# Fitting a minibinder to an archaeal epimerase/dehydratase

The surface this binder covers has a helical face rich in aromatic and aliphatic side chains, a loop near the N-terminus, and an exposed strand edge. It belongs to an NAD-dependent epimerase/dehydratase domain-containing protein from a Methanosarcinales archaeon.

Target sequence: MNNYFQGAYKGKRILITGHTGFKGSWLSLWLKEIGADIIGYALEPPTKPNLFEALSLGEKITHIIGDVRNEEHLLSVFEKYKP

Starting binder, 91 residues: DKQFNKDIDEIMDKLEDKSKKALKGYMDKKEVKKYFKDLKKAFKSKDDEKIEKAFVKFQNAFTGEPSKGKNHKFFRDAIFKPAPAVFSVNN

Here is the predicted structure of the unmutated complex.
């Protein structure tokens, strides 16, 4: 694993809300490629086609379907994955 | 600085290769290469507005619909200094 950006992200657990959108999918892939462990929390991808499915991100990161307005569910994700 | 630009080039080349494979049938490889060239230039400039414009062009080419998102500055912050362990991204 290369030491991109002085290794700042290597092994870090990062939660991304909105990872199923275009920008979120790209950011998720970017951070994953520089060494981060990504937990995504979002509703289903909003469009067809969408980058999330095109990149097969569900196979590459921890992908959780959820609504950020559901505070109890989001809190349980924080407790489980500790980003 | 030279190391930042080198890191941008290396990771963007990896992302370009993955995007060429993933977007087969939606964009040809020359289009993908062009958008990643603009993205690399924008990230090296460290200018949030240029980064946003480059992302929007890429997204519009893929979806066929305009996007007006304003969340790209946190992406720059994630690269230059570690942000909190949570990123919230709007479409």
């Amino acid at each position: 694993m290369n030491n991109y950006f002085q290794g700042a992200y290597k092994g870090k657990r990062i939660l991304i809300t909105g990872h199923t959108g275009f920008k979120g999918s790209w950011l998720s892939l970017w951070l994953k490629e520089i060494g981060a462990d990504i937990i995504g929390y979002a509703l289903e991808p909003p469009t067809k086609p969408n980058l999330f499915e095109a990149l097969s991100l569900g196979e590459k990161i921890t992908h959780i379907i959820g609504d950020v307005r559901n505070e109890e569910h989001l809190l349980s994700v924080f407790e489980k994955y500790k980003p | 600085d030279k190391q930042f630009n080198k890191d941008i080039d290396e990771i963007m080349d990896k992302l370009e290769d993955k995007s060429k494979k993933a977007l087969k049938g939606y964009m040809d490889k020359k289009e993908v290469k062009k958008y990643f060239k603009d993205l690399k230039k924008a990230f090296k400039s460290k200018d949030d507005e240029k980064i946003e414009k480059a992302f929007v062009k890429f997204q519009n080419a893929f979806t066929g619909e305009p996007s007006k998102g304003k969340n790209h500055k946190f992406f720059r912050d994630a690269i230059f200094k570690p942000a909190p362990a949570v990123f919230s991204v709007n479409n």

All structures and outcomes here come from computation, and none from experiment.

The binder's helices surround target Phe22, Trp26 and Trp30, while its short strand pairs with the backbone of target Leu15 and Thr17. Each round makes several swaps in the current lead, initially the starting binder.

## Round 1

Does Gln59Trp/Gly69Trp/Ala78Gln/Val89Tyr make the modelled binder less effective? Yes, far less, and the starting design stays.

Binder Gln59 originally rests against target Phe22, and Val89 against target Lys23 and Gly24. Every swap adds bulk, so crowding is plausible, but the variant cannot be placed reliably enough to tell.

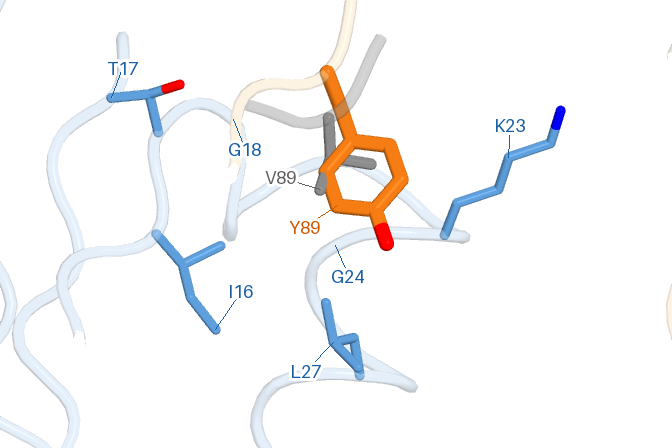
Val89Tyr near target Thr17, Lys23 and Gly24, with the old side chain gray, the new one orange and target residues blue. Here and below, any dashes link polar atoms that lie close in one sampled model; the text counts only contacts that most of the models share.

## Round 2

Is Leu15Phe/Tyr26Asn/Phe55Val/Gln59Val predicted to be the better binder? No, it is predicted to be much worse and is dropped.

Again there is no trustworthy arrangement to inspect. The swaps disturb binder Leu15, which lies against target Trp26 and Trp30, and remove the rings covering target Pro49 and Phe22. Lost hydrophobic fit is one possibility.

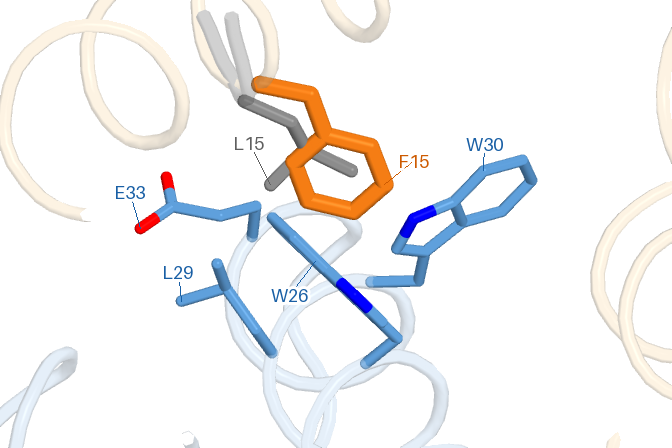
Leu15Phe beside target Trp26, Leu29, Trp30 and Glu33.

## Round 3

Does predicted binding survive Leu39Arg/Asp77Gln/Ala85Ser intact? No, it weakens, so the starting design remains.

Binder positions 39 and 77 only graze the target before and after, and Ser85 keeps the backbone bond to target Leu15. Elsewhere, binder Met12 leaves target Trp26 and Ser67 loses its bond to target Lys23, suggesting an indirect effect.

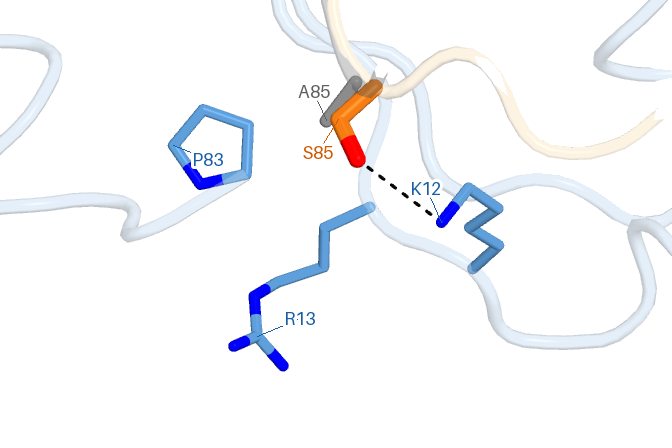
Ala85Ser near target Lys12, Arg13 and Pro83.

## Round 4

Should we expect Ser19Met/His72Phe/Ala85Lys/Phe87Ile to change binding? Yes, for the better in the model, and this becomes the current lead.

Binder positions 19 and 72 previously made no lasting contact. Now Met19 reaches target Trp26, Leu51 and Leu55, and Phe72 meets target Lys23. Binder Lys85 adds target Pro83, while Ile87 gives up target Leu31 but keeps the strand pairing. Burying more nonpolar surface probably helps, though no swap can claim the gain alone.

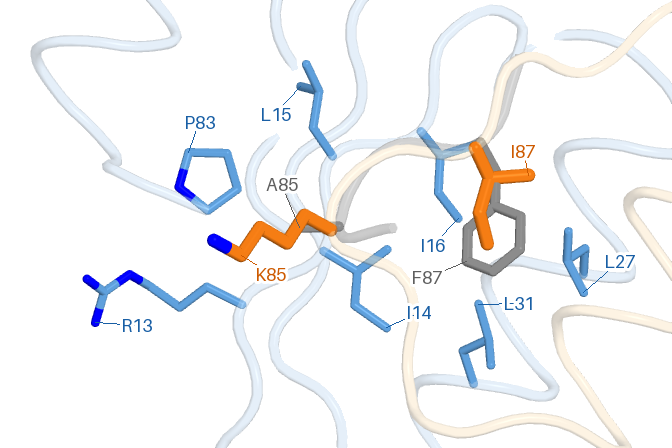
Phe87Ile and Ala85Lys near target Ile14, Leu15, Leu27 and Pro83.

## Round 5

What is the likely effect of Met12Phe/Phe75Leu/Lys85Ala/Val89Tyr? A predicted loss of binding, so the current lead stands.

Binder Phe12 still touches both target tryptophans, and Tyr89 adds target Leu27. However, Leu75 no longer reaches target Trp26, and Ala85 loses target Pro83. The ring at 75 may supply coverage that leucine cannot.

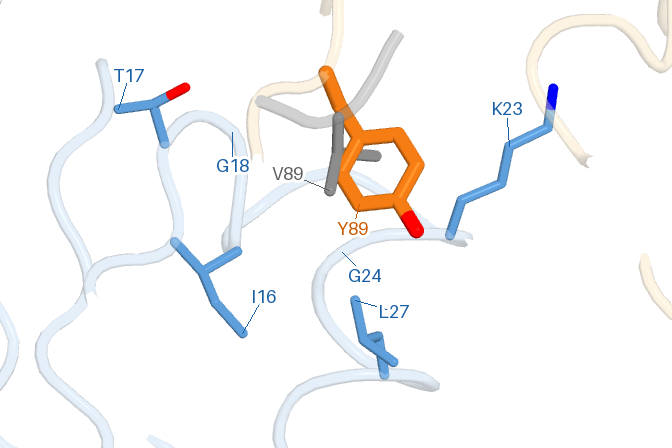
Val89Tyr beside target Lys23, Gly24 and Leu27.

## Round 6

Does Phe4Val/Ala83Asn/Lys85Glu/Val89His weaken or strengthen the predicted grip? It weakens it, and the swaps are discarded.

Binder Val4 retains target Phe5, and His89 adds a hydrogen bond to target Thr17. But Asn83 leaves target Tyr9 and Lys12, and Glu85 leaves target Pro83. The extra bond apparently cannot repay the lost packing.

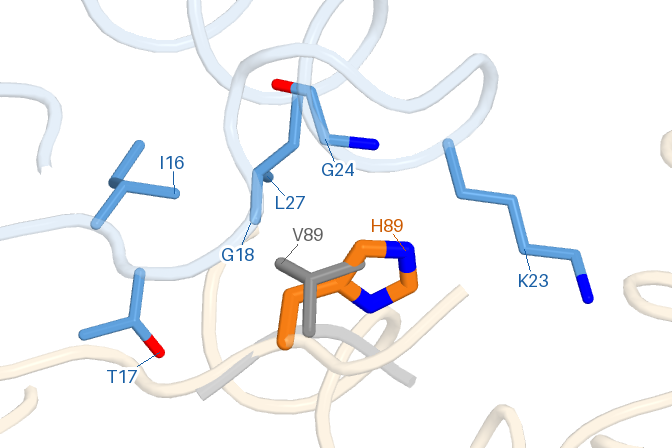
Val89His near target Thr17, Lys23 and Gly24.

## Round 7

Does Leu15Lys/Val86Ser/Ser88Asn make the modelled binder less effective? Yes, by a wide margin, so nothing carries forward.

Binder Lys15 bonds to the backbone of target Trp26 but loses target Glu33. Ser86 still touches target Leu15 and Phe78, and Asn88 still bonds to target Thr17. The likely cost is placing charged or polar groups against oily surfaces, where shedding water is poorly compensated.

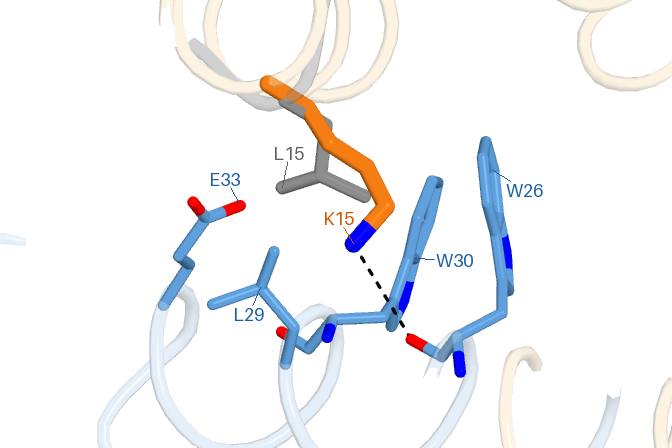
Leu15Lys among target Trp26, Leu29, Trp30 and Glu33.

## Round 8

Is Asp7Gly/Leu23Glu/Phe55Leu/Phe75Arg predicted to be the better binder? No, far worse, and the current lead holds.

Binder Gly7 trades target Tyr4 and Phe5 for a backbone bond to target Asn3, while position 23 loses only glancing contacts. Leu55 keeps target Trp26 but loses Phe22 and Lys23. Arg75 abandons target Trp26 and Leu27, a patch that probably disfavors charge.

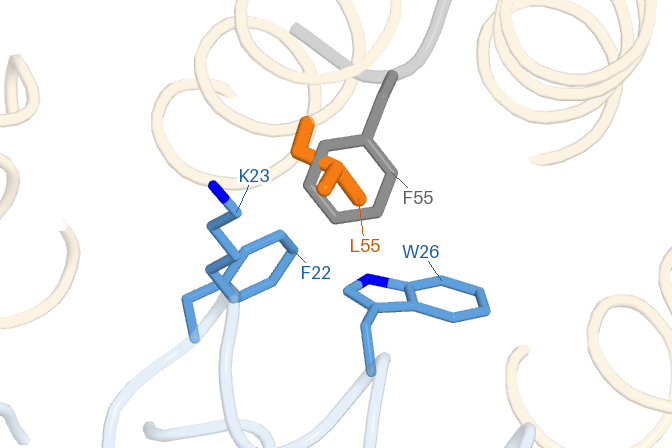
Phe55Leu near target Phe22, Lys23 and Trp26.

## Round 9

Does predicted binding survive Gln59Val/Phe75Ile/Lys85Ala/Val89Tyr intact? No, it falls sharply, and the variant is set aside.

Binder Tyr89 spreads onto target Ile16, Gly18 and Leu27. Meanwhile Val59 loses target Lys23, Ala85 loses target Pro83, and Ile75 disengages. As in round 5, a bigger residue at 89 does not rescue a design lacking Phe75.

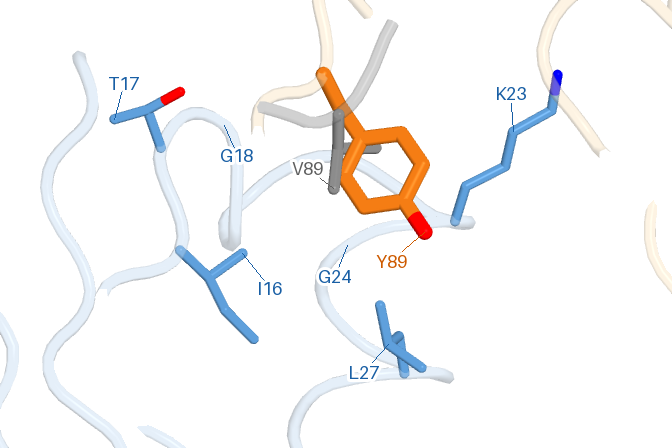
Val89Tyr among target Ile16, Gly18, Lys23 and Leu27.

## Round 10

Should we expect Glu10Asp/Leu15Asn/Lys18Phe/Ala83Val to change binding? Yes, the prediction is much worse, so we keep the current lead.

Binder Asp10 retains target Tyr4, and Val83 adds target Ala8 and Ile14. Yet Asn15 only brushes the helix that leucine fitted against. Phe18 removes a like-charge encounter with target Lys60, but also the salt bridge to target Glu33. These losses on the binder's first helix plausibly dominate.

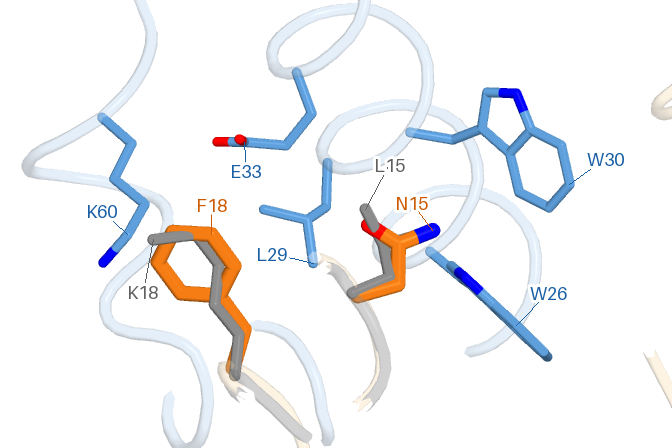
Lys18Phe and Leu15Asn near target Trp26, Leu29, Glu33 and Lys60.

## Round 11

What is the likely effect of Phe43Ala/Gln59Met/Ile87Lys/Ser88Asn? A large predicted loss, leaving the current lead in place.

Binder Met59 and Asn88 preserve their predecessors' contacts. Ala43, however, loses both target tryptophans. Lys87 loses target Ile14 and Leu27 along with the backbone pairing at that position, suggesting that the strand needs a hydrophobic anchor.

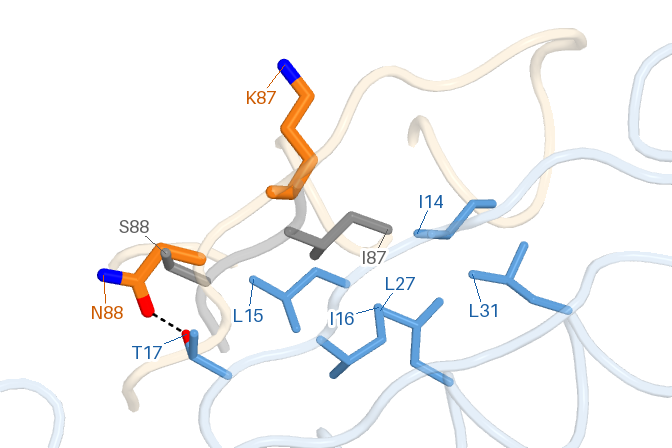
Ile87Lys and Ser88Asn along target Ile14, Leu15, Ile16 and Thr17.

## Round 12

Does Gln59Val/Lys85Tyr/Val89Leu/Asn91Glu weaken or strengthen the predicted grip? It weakens it, and none of the swaps is kept.

Binder Tyr85 maintains lysine's contacts, but Val59 and Leu89 both lose target Lys23. Glu91 forms a salt bridge with that lysine, replacing asparagine's bonds to the backbone of target Gly18, Phe22, Lys23 and Gly24. Asparagine's amide can both donate and accept hydrogen bonds, which may suit this site better.

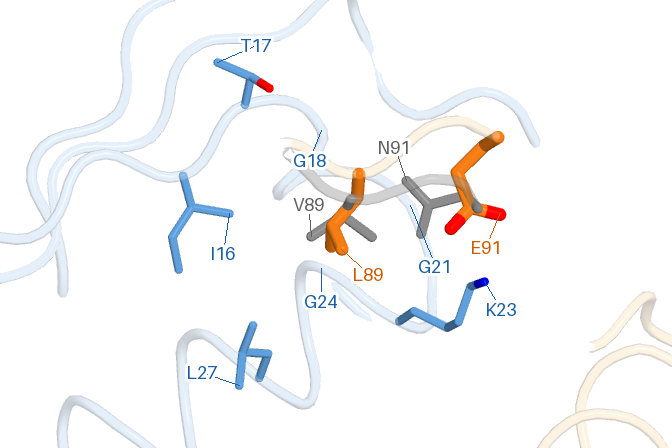
Val89Leu and Asn91Glu near target Gly18, Lys23 and Gly24.

## Round 13

Does Met19Phe/Lys85Ala/Ile87Phe make the modelled binder less effective? No, it is about equally effective, and the current lead stays.

Binder Phe19 adds target Leu29, Phe87 adds target Ile16 and Leu31, and Ala85 loses target Pro83. Since positions 85 and 87 revert to their starting residues, round 4's versions appear dispensable, at least alongside Phe19.

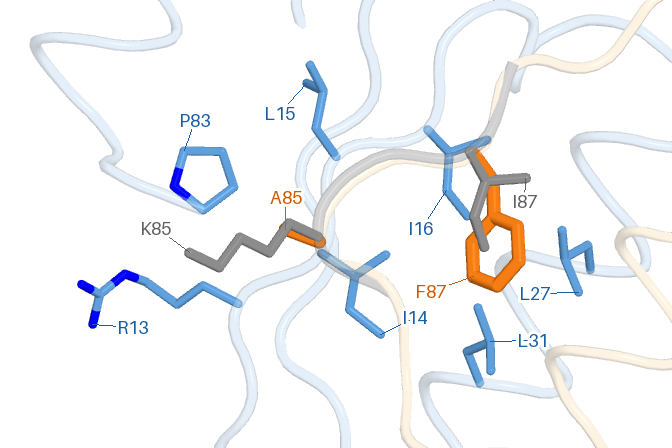
Ile87Phe and Lys85Ala near target Ile16, Leu31 and Pro83.

## Round 14

Is Phe36Tyr/Phe55Met/Phe58His predicted to be the better binder? Yes, and it becomes the current lead.

Binder Tyr36 hydrogen-bonds to target Trp26, where phenylalanine only made nonpolar contact. Met55 keeps that tryptophan while releasing target Phe22 and Lys23, and His58 shifts from target Trp26 to Phe22. Binder Gln59 gains a bond to target Lys23. Well-placed polar partners may explain the gain, but the swaps are not separated.

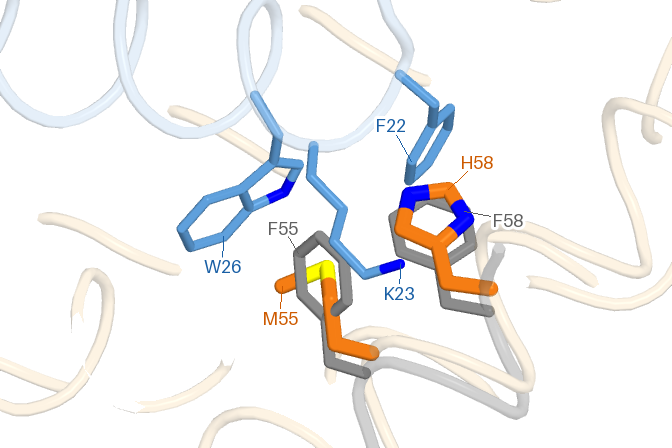
Phe55Met and Phe58His beside target Phe22, Lys23 and Trp26.

## Round 15

Does predicted binding survive His58Phe/Lys85Ala/Ile87Phe/Ser88Val intact? No, it weakens greatly, and the variant is dropped.

Binder Phe58 still touches target Phe22, and the swaps at 85 and 87 were tolerated in round 13. Suspicion falls on Val88, which lacks a hydroxyl to bond with target Thr17, and on binder Gln59 losing its bond to target Lys23.

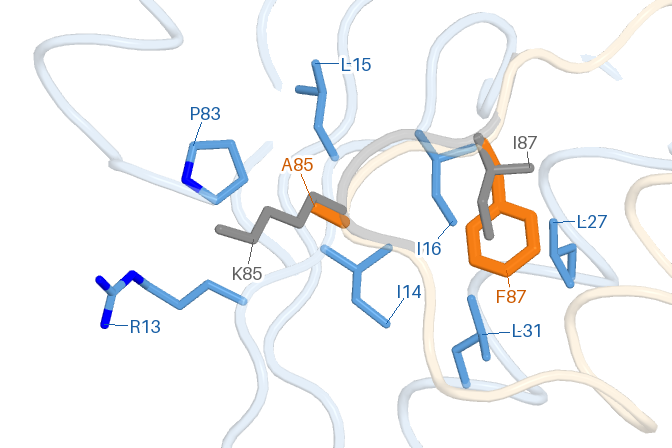
Ile87Phe and Lys85Ala near target Ile14, Leu27, Leu31 and Pro83.

## Round 16

Should we expect Glu49Lys/Glu65Lys/Ala83Ser to change binding? No, the prediction is essentially unchanged, so the current lead remains.

Binder positions 49 and 65 stay clear of the target, which probably explains why their charges can be reversed. Ser83 replaces a faint contact with target Tyr9 by a bond to the backbone of target Ala8, without evident benefit.

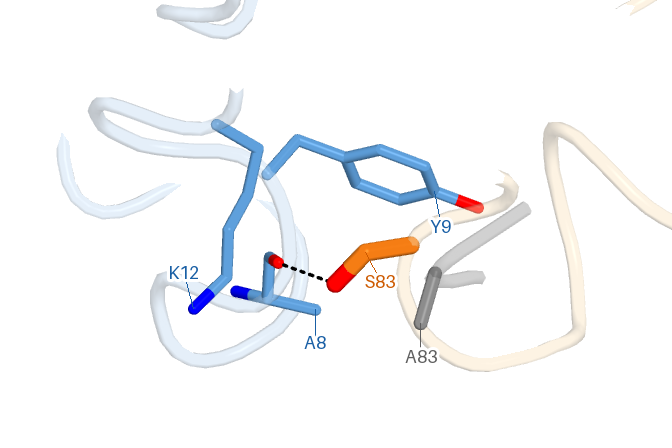
Ala83Ser near target Ala8, Tyr9 and Lys12.

## Round 17

What is the likely effect of Met55Phe/Gln59Asp/Ala78Tyr/Ile87Phe? A steep predicted loss, and the swaps are rejected.

Binder Phe55 keeps target Trp26. Tyr78 gains target Tyr9 and Ile14, but both it and Phe87 lose target Leu27. Despite its negative charge, Asp59 loses target Lys23, as do binder Ser67, Phe74 and Phe75. That broad retreat may account for the decline.

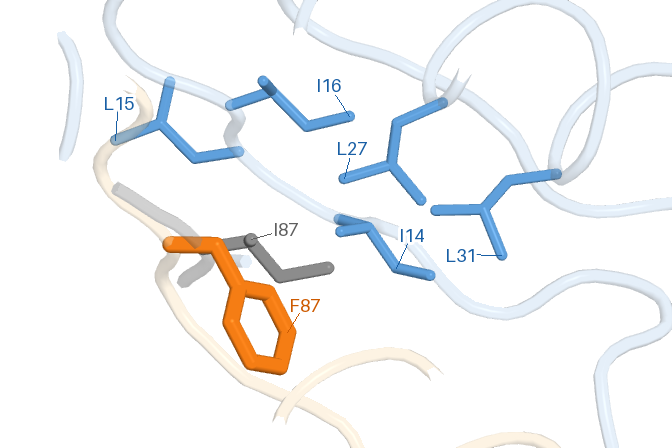
Ile87Phe near target Ile14, Leu15 and Leu27.

## Round 18

Does Asp7Glu/Ser67Trp/Phe74Leu/Asn91Asp weaken or strengthen the predicted grip? It weakens it, so the current lead stands.

Binder Glu7 loses its bond to the backbone of target Phe5. Trp67 exchanges a bond to target Lys23 for nonpolar contact with it and Leu27, while Leu74 leaves both. Asp91 loses asparagine's backbone partners, echoing round 12 and again suggesting that the amide matters.

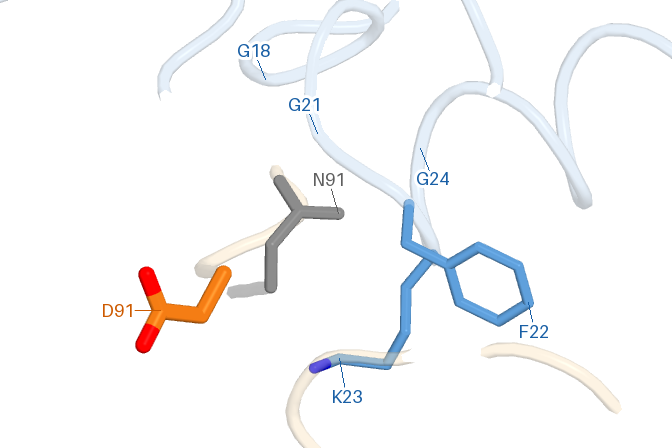
Asn91Asp near target Gly18, Phe22, Lys23 and Gly24.

## Round 19

Does Ile11Tyr/Met12Phe/Phe75Ile make the modelled binder less effective? Yes, much less, and it is not adopted.

Binder Tyr11 loses target Tyr4 and Glu33. Phe12 and Ile75 touch target Trp30 but abandon Trp26, and binder Phe4 and Asp7 lose interactions with target Phe5. The larger rings may displace the binder's first helix.

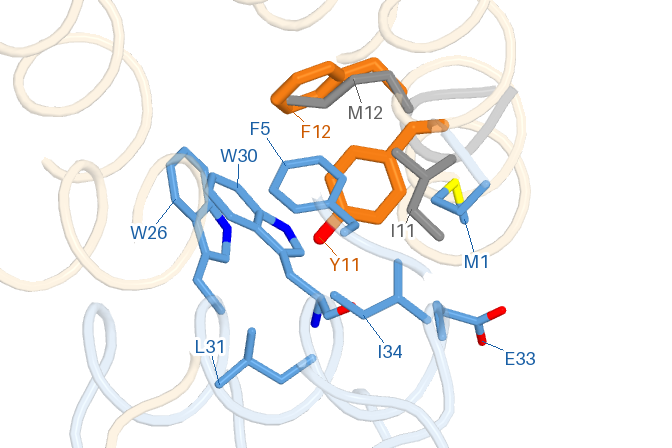
Ile11Tyr and Met12Phe near target Phe5, Trp26, Trp30 and Ile34.

## What this target wants

The best design comes from round 14 and carries Ser19Met/Phe36Tyr/Phe55Met/Phe58His/His72Phe/Ala85Lys/Phe87Ile. It is predicted to bind far better than the start, with a confidently modelled interface.

Final binder: DKQFNKDIDEIMDKLEDKMKKALKGYMDKKEVKKYYKDLKKAFKSKDDEKIEKAMVKHQNAFTGEPSKGKNFKFFRDAIFKPAPKVISVNN

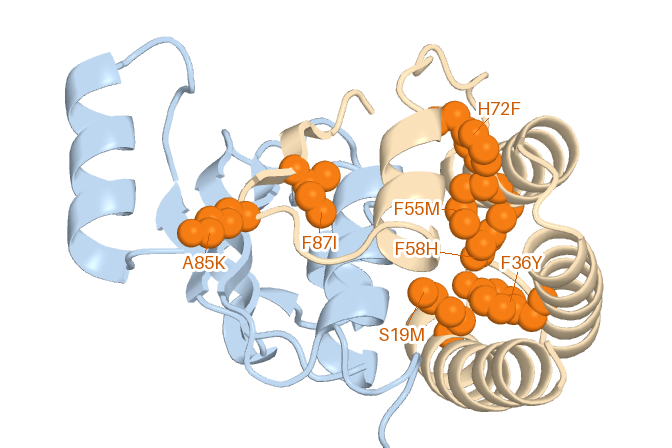
The whole final complex, with the target pale blue, the binder pale orange and side chains that differ from the start as orange spheres.

Because swaps come in groups, each preference is an inference. Around target Trp26 and Trp30, the predictions favor nonpolar binder side chains: Ile11, Met12, Leu15, Phe43 and Phe75. Methionine or phenylalanine at binder position 19 covers target Leu51 and Leu55. Binder Tyr36, Met55 and His58 are favored as a set around target Phe22 and Trp26.

Along the strand edge, they favor intact backbone pairing, a hydrophobic residue at binder position 87, Ser88 to bond with target Thr17, and compact Val89. They also favor keeping specific polar partners: binder Asp7 for the backbone of target Phe5, Lys18 for target Glu33, Gln59 and Ser67 for target Lys23, and Asn91 for the backbone around it.

The changes to avoid, by these predictions, are polar or charged residues at binder positions 15 and 87, loss of the ring at 75, extra bulk at 89, and an acid in place of the amide at 59 or 91.